Side-chain recognition of a plant glycosyltransferase by a minibinder

The target was a rosid UDP-glucuronosyl/UDP-glucosyltransferase, or part of one: MKTLCFSVFSAISGAYLTVPARLQSGPVEPSVDDLKKPLLGFPQTSLTSLKAFQAQELSYIFKSFDGNPAVYYRVIDCLTSCTAIVIKTCTQMEGPYVDFMKTRFQKKFLLSGPLTPEPQLGALEQKWADWLGQHPPKSVIFCSFGSKTFRNKDQIKELATGLELTGLPFFLVLNFPAGVNGQAELEQALPKRFMEAIKGRGVIHTGWVQQQLILAHQSVGCYVCHSGYLLLND

The starting binder had 73 residues: SDAEIEAEARRQYRAGGRVEIPLPSDDPDAIPVDIGFNPDDEASFERGLRVLLVFRRVISRRFIVRLEPRRSS

The two are predicted to dock like this:
Amino acid sequence: MKTLCFSVFSAISGAYLTVPARLQSGPVEPSVDDLKKPLLGFPQTSLTSLKAFQAQELSYIFKSFDGNPAVYYRVIDCLTSCTAIVIKTCTQMEGPYVDFMKTRFQKKFLLSGPLTPEPQLGALEQKWADWLGQHPPKSVIFCSFGSKTFRNKDQIKELATGLELTGLPFFLVLNFPAGVNGQAELEQALPKRFMEAIKGRGVIHTGWVQQQLILAHQSVGCYVCHSGYLLLND
Amino acid sequence: SDAEIEAEARRQYRAGGRVEIPLPSDDPDAIPVDIGFNPDDEASFERGLRVLLVFRRVISRRFIVRLEPRRSS
């Protein structure tokens, strides 16, 4: 019988927790200090350590309560035994970690779109901090969609036009699948004159961004997304 | 009407309850969209409401738009 496992973790947390070396640690619960560092085999990214509160949050899945096995082992068992794994993300948002998970479990992954994000690690990229800082508090609309959400380019154009007509600064992220030239797709959907007209007030980006850090920025006033992505906790 | 939608959104916000203002669409292929705002911040609510009213006029046939509070972190 075919089964689906719905991951409660983001791809980055899944990769962090399921590196093979962590499974080989045996029955001893990792300490918070142990969890601050990614184990050997974790994807080479800018993530080099977790802050203490982040490691503390992860530690609870390794704890056994009332004689029950730790949640960690039940999650691993589900991920190992299922036919396919569903993650609420897309390749553009967490691509390196999705790729790691695919290799780690050698299963079909179904990406259901952007998740309520877990804490973004690291500092906000300077170019986004600079652009956001140019705008009044709570004035910026942050808008994020996977490109597969749209049936055609006219829907992309309508969304961008709606954002432009608000008169507010906006940051639109359009996530295209791997192997698609997102910039070329954007240029086909939005005329060059539109892009020039919004310059300075609107950003339309076709790649991964540190979504939680942007949403936490004092200039961001509201968030527009495909339904179901506004929930921050699972 | 815009005025009715705005009045209802403000009434829900002032009541301190959850704000939820859906804009329906007849298009079976319409994309469901959420406009989230911080309920503890009136400026955030005002920005979300402005977006809702503009979207109602401009994109509402091809998008099912909903204004709702964003859960606190």

The site had two adjoining parts. The binder's second strand paired with the target's backbone between Tyr223 and Ser227, while its second helix lay across a largely nonpolar patch formed by the target's Ile141, Leu159, Gly162, Leu163, Leu165, Thr166 and Leu168. The target's Lys138, Arg151 and Glu158 supplied charges at the rim.

All structures and changes in binding came from computation, not experiment. Each variant was built on the best design so far, the parent, and replaced it only by improving on it.

1. I35V/R62K altered the binder's Ile35, which touched the target's Val224, and Arg62, which lay against the target's Gln155 and formed a salt bridge with Glu158. The predicted affinity stayed about where it was. The pose shifted, but both new residues kept the old partners, suggesting that a smaller branched side chain and another cation were adequate stand-ins.

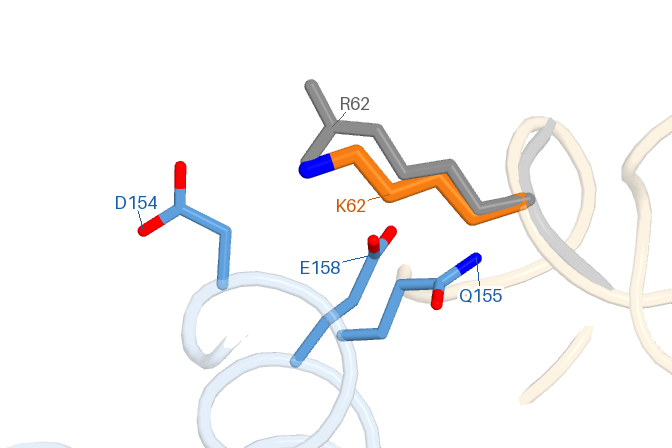
R62K near the target's Asp154, Gln155 and Glu158, with the old side chain gray, the new one orange and target residues blue. Here and below, any dashes link polar atoms that lie close in one sampled model; the text follows the consensus of the predictions, so the two can differ.

2. F55V/S73F changed the binder's Phe55, which covered the target's Leu159, Gly162 and Leu163, and Ser73, which had no steady partner. Set against the parent, the variant came out behind in predicted affinity. In a shifted pose, Phe73 reached the target's Leu215 and Val220 through Tyr223, while Val55 retained only Gly162. The new terminal contacts probably failed to repay the loss of a ring from the nonpolar patch.

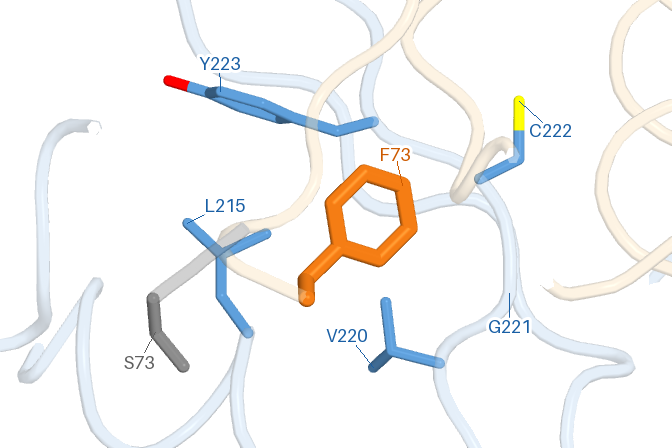
S73F beside the target's Leu215, Val220, Gly221, Cys222 and Tyr223.

3. E68R reversed the charge of the binder's Glu68, a third-strand residue without steady target contact. The variant was predicted to bind more strongly and became the parent. Arg68 had no steady partner either, although the binder's Asp34 and Ser60 gained hydrogen bonds to the target's Ser227 and Glu158, respectively. An indirect electrostatic effect was possible, but the contacts offered no clear explanation.

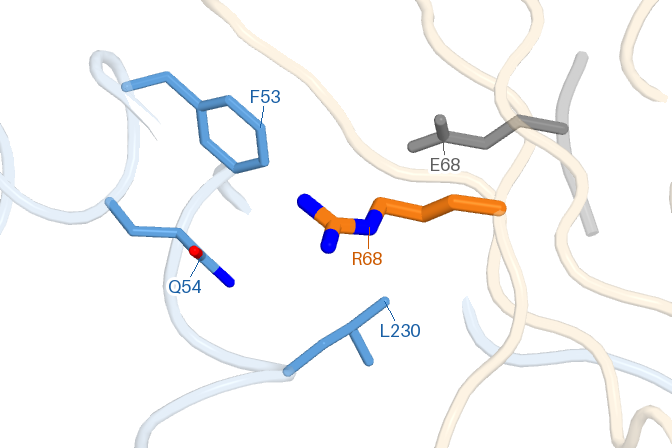
E68R with the target's Phe53, Gln54 and Leu230.

4. F63L/R70K replaced the binder's Phe63, which rested against the target's Phe150, Gln155 and Glu158, and Arg70, which touched the target's Tyr223. Modelled binding was weaker than for the parent. Lys70 kept Tyr223, but Leu63 met only the target's Leu159, and the binder's Ile31 also lost Phe150. Leucine may have been too small to span this corner of the site.

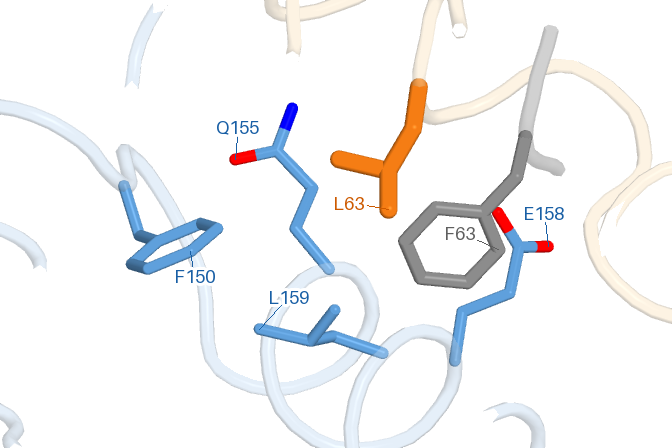
F63L among the target's Phe150, Gln155, Glu158 and Leu159.

5. N38R lengthened the binder's Asn38, a loop residue with no lasting target contact. The substitution left predicted binding essentially as it was. Arg38 only grazed the target's Leu215. The hydrogen bonds from the binder's Ser60 to the target's Glu158 disappeared, suggesting that they had contributed little.

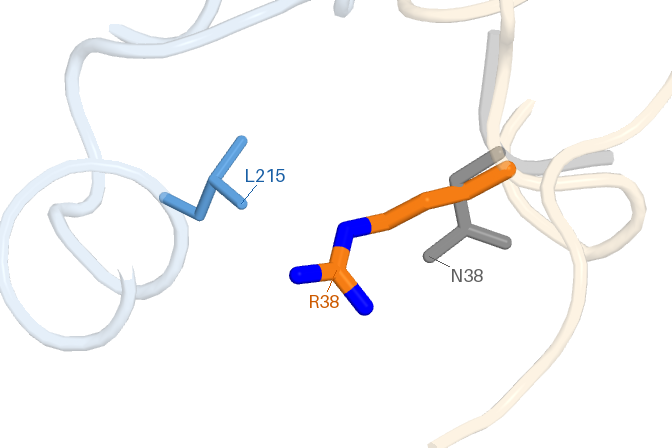
N38R near the target's Leu215.

6. V54L enlarged the binder's Val54, which sat against the target's Leu165 and Thr166. The computed affinity barely moved. The pose shifted, and Leu54 kept Thr166 while trading Leu165 for the target's Leu168, apparently exchanging one hydrophobic contact for another of similar value.

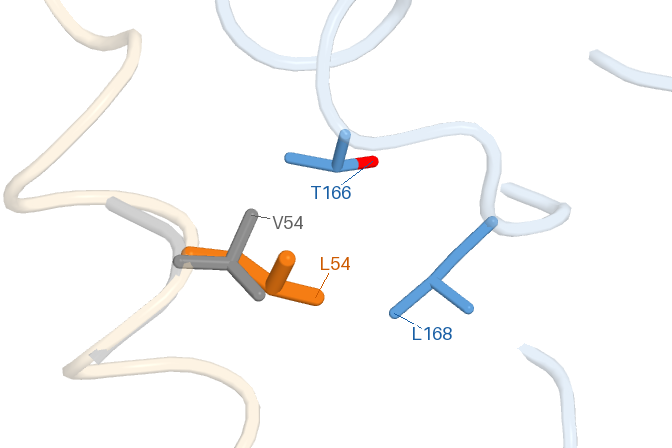
V54L beside the target's Thr166 and Leu168.

7. D41W/V51K/S73N changed three binder residues: Asp41, salt-bridged to the target's Lys138; Val51, in contact with the target's Ile141; and Ser73, which brushed the target's Gln212. The variant fell far behind the parent in predicted affinity. No reliable pose emerged, so its contacts were unknown. Placing a charge against a nonpolar surface while removing an ion pair was a plausible cause, though neither effect was isolated.

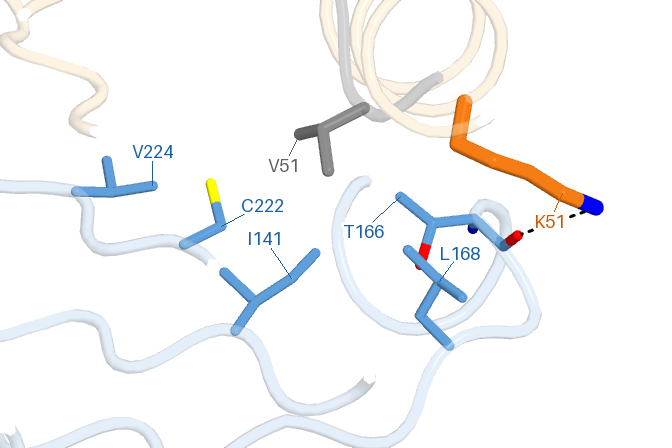
V51K with the target's Ile141, Thr166, Leu168, Cys222 and Val224.

8. P32R/F63L altered the binder's Pro32, which lay against the target's His226 and Ser227 and made a backbone hydrogen bond to the latter, along with Phe63, the ring against the target's Phe150, Gln155 and Glu158. All told, the variant was predicted to bind more weakly. Arg32 kept the backbone bond but turned toward the target's Glu57 and Tyr60, and the binder's next two residues lost backbone hydrogen bonds to Ser227. Leu63 again reached only the target's Leu159, making it a shared suspect with variant 4.

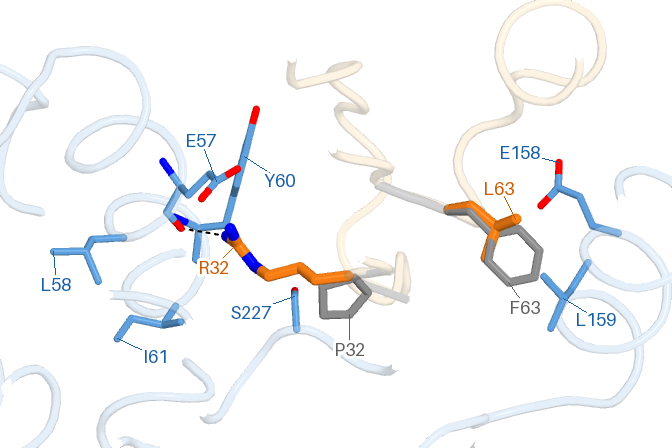
P32R/F63L with the target's Glu57, Tyr60, Glu158, Leu159 and Ser227.

9. G36M/I64D added a side chain to the binder's Gly36, whose backbone paired with the target's Tyr223, and a charge at Ile64, which had no steady partner. Predicted binding came out stronger, and both substitutions were carried forward. Met36 preserved the backbone bond and also leaned against Tyr223, whereas Asp64 made no lasting contact. Methionine probably helped by adding nonpolar contact and favoring strand geometry more than glycine does, although it was not tested alone.

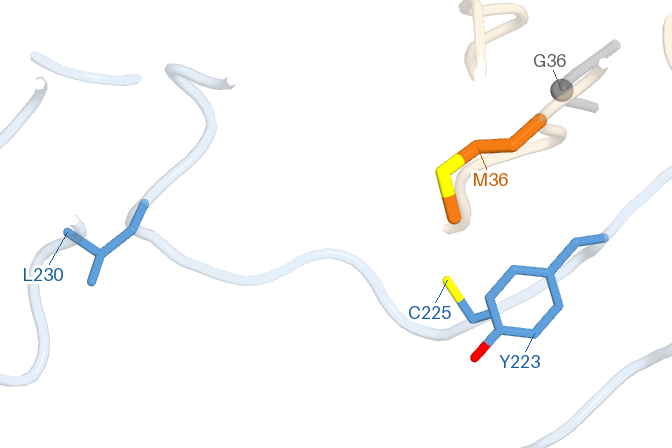
G36M near the target's Tyr223, Cys225 and Leu230.

10. V33I/D34E/R68L changed the binder's Val33, which touched the target's Phe145; Asp34, hydrogen-bonded to the target's Cys225 and Ser227; and Arg68, which skimmed the target's Leu231. Together they left modelled binding much as it was. Ile33 made only glancing contacts, Glu34 kept the backbone pairing with Cys225 and a bond to Ser227, and Leu68 had no steady partner. The strand seemed to tolerate conservative changes, and a positive charge at position 68 appeared dispensable.

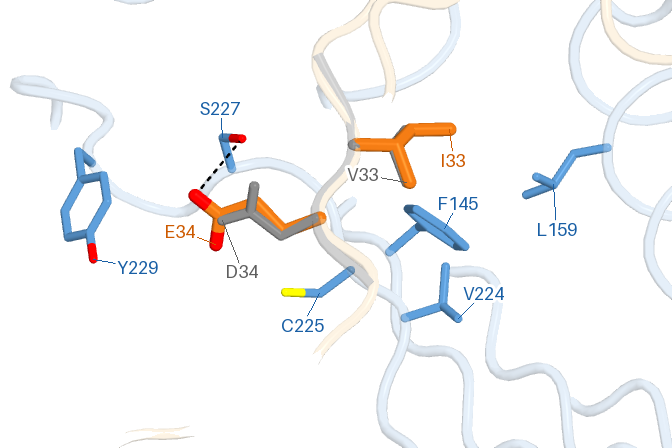
V33I/D34E with the target's Phe145, Val224, Cys225 and Ser227.

11. V51L/F55K/I59M altered one face of the binder's helix, where Val51 met the target's Ile141, Phe55 covered Leu159, Gly162 and Leu163, and Ile59 touched Glu158 and Leu159. The predicted affinity fell. The pose shifted, and although Leu51 added the target's Leu163 and Thr166, neither Lys55 nor Met59 held a steady contact. As in variant 2, removing the ring at position 55 was a likely cause, since lysine is a poor match for a hydrophobic surface.

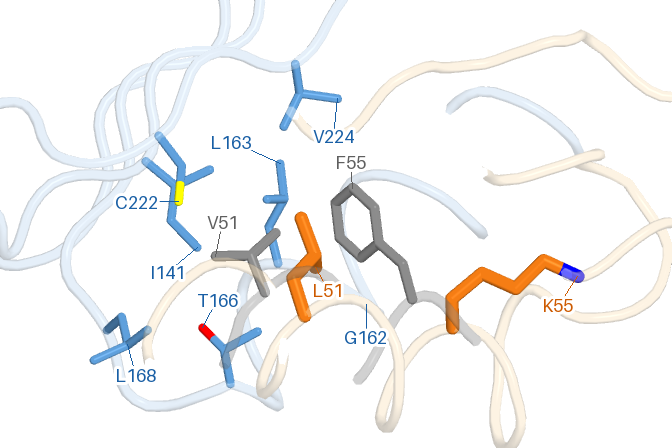
V51L/F55K near the target's Ile141, Gly162, Leu163 and Thr166.

12. R18Q/F63W/R68I replaced the binder's Arg18 and Arg68, which grazed the target's Lys51 and Leu231, respectively, and Phe63, then touching the target's Phe150 and Gln155. In predicted affinity the variant came out about even with the parent. Gln18 and Ile68 made no steady contacts. Trp63 kept both partners, reached the target's Leu159 and hydrogen-bonded to Glu158. Unlike leucine, a second aromatic side chain appeared able to fill this corner.

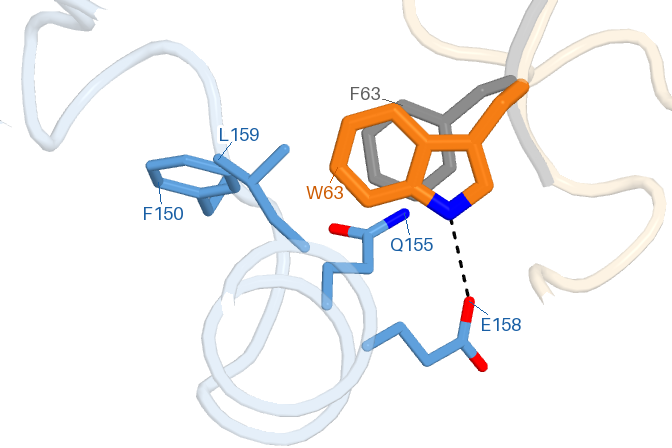
F63W among the target's Phe150, Gln155, Glu158 and Leu159.

13. R18F/R47V/R62S removed three binder arginines: Arg18, which brushed the target's Lys51; Arg47, which lay against the target's Leu168; and Arg62, salt-bridged to the target's Glu158. The variant was predicted to bind more strongly and became the parent. Phe18 had no steady partner, Val47 touched both Leu168 and the target's Cys222, and Ser62 hydrogen-bonded to Glu158. Valine may have suited its nonpolar neighbors better than arginine did, but the credit could not be divided. The salt bridge was evidently not essential.

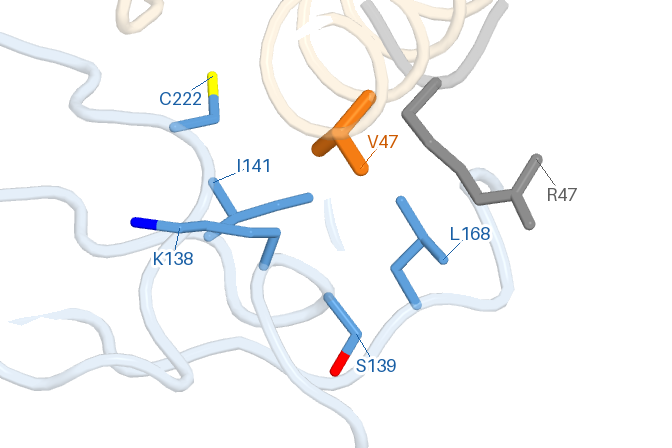
R47V with the target's Lys138, Ile141, Leu168 and Cys222.

14. E20L/V51H/V58N changed the binder's Glu20, which had no lasting contact; Val51, against the target's Ile141; and Val58, against the target's Thr161, Gly162 and Leu165. Computed binding came out far weaker than for the parent. In a shifted pose, His51 left Ile141 for the target's Ser139 and Leu168, Asn58 lost Thr161, and Leu20 merely grazed the target's Ile12. The binder's Asp41 also lost its salt bridge to the target's Lys138. Two polar groups probably disrupted the helix's hydrophobic face, being costly to strip of water.

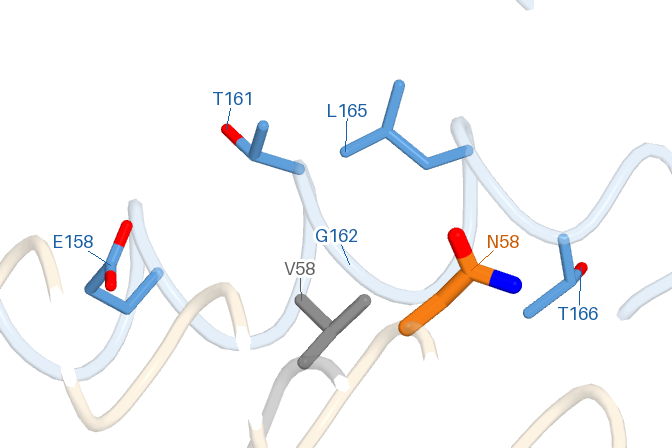
V58N near the target's Thr161, Gly162 and Leu165.

15. P22I/R50Y replaced the binder's Pro22, which had no steady partner, and Arg50, which touched the target's Leu168 and hydrogen-bonded to the backbone of Thr166. The substitutions left predicted binding about the same. Ile22 made no lasting contact, while Tyr50 kept both interactions and also rested against Thr166. Tyrosine, likewise a hydrogen-bond donor with a nonpolar stem, seemed to do arginine's job.

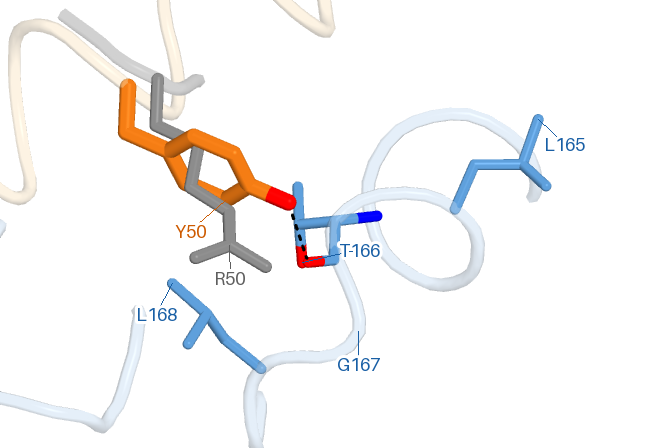
R50Y beside the target's Leu165, Thr166, Gly167 and Leu168.

The best design was variant 13, which carried R18F/G36M/R47V/R62S/I64D/E68R. Its interface was modelled with confidence, and it was predicted to bind far more strongly than the starting binder: SDAEIEAEARRQYRAGGFVEIPLPSDDPDAIPVDIMFNPDDEASFEVGLRVLLVFRRVISRSFDVRLRPRRSS

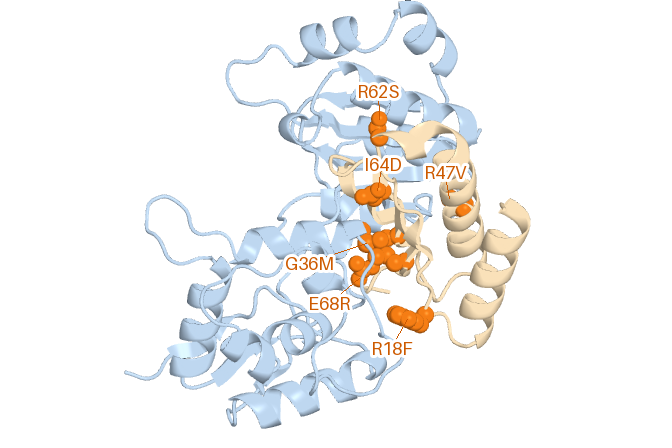
The final complex, with the target pale blue, the binder pale orange and side chains that differ from the start as orange spheres.

The predictions favored a paired strand beside a hydrophobic helix face. Binder positions 32, 34 and 36 held the backbone bonds to the target's Ser227, Cys225 and Tyr223, with methionine at 36 adding side-chain contact. On the helix, the preferred residues were valine at 47, 51 and 58, valine or leucine at 54, phenylalanine at 55 and isoleucine at 59. Position 63 favored an aromatic ring against the target's Phe150.

At the rim, the best design kept the binder's Asp41 opposite the target's Lys138, and hydrogen-bond donors sufficed at 50 and 62. Position 68 fared better with arginine than glutamate, for unclear reasons. The predictions argued against polar or charged residues at 51, 55 and 58, and against shrinking the rings at 55 and 63, though all of these were tried only alongside other substitutions.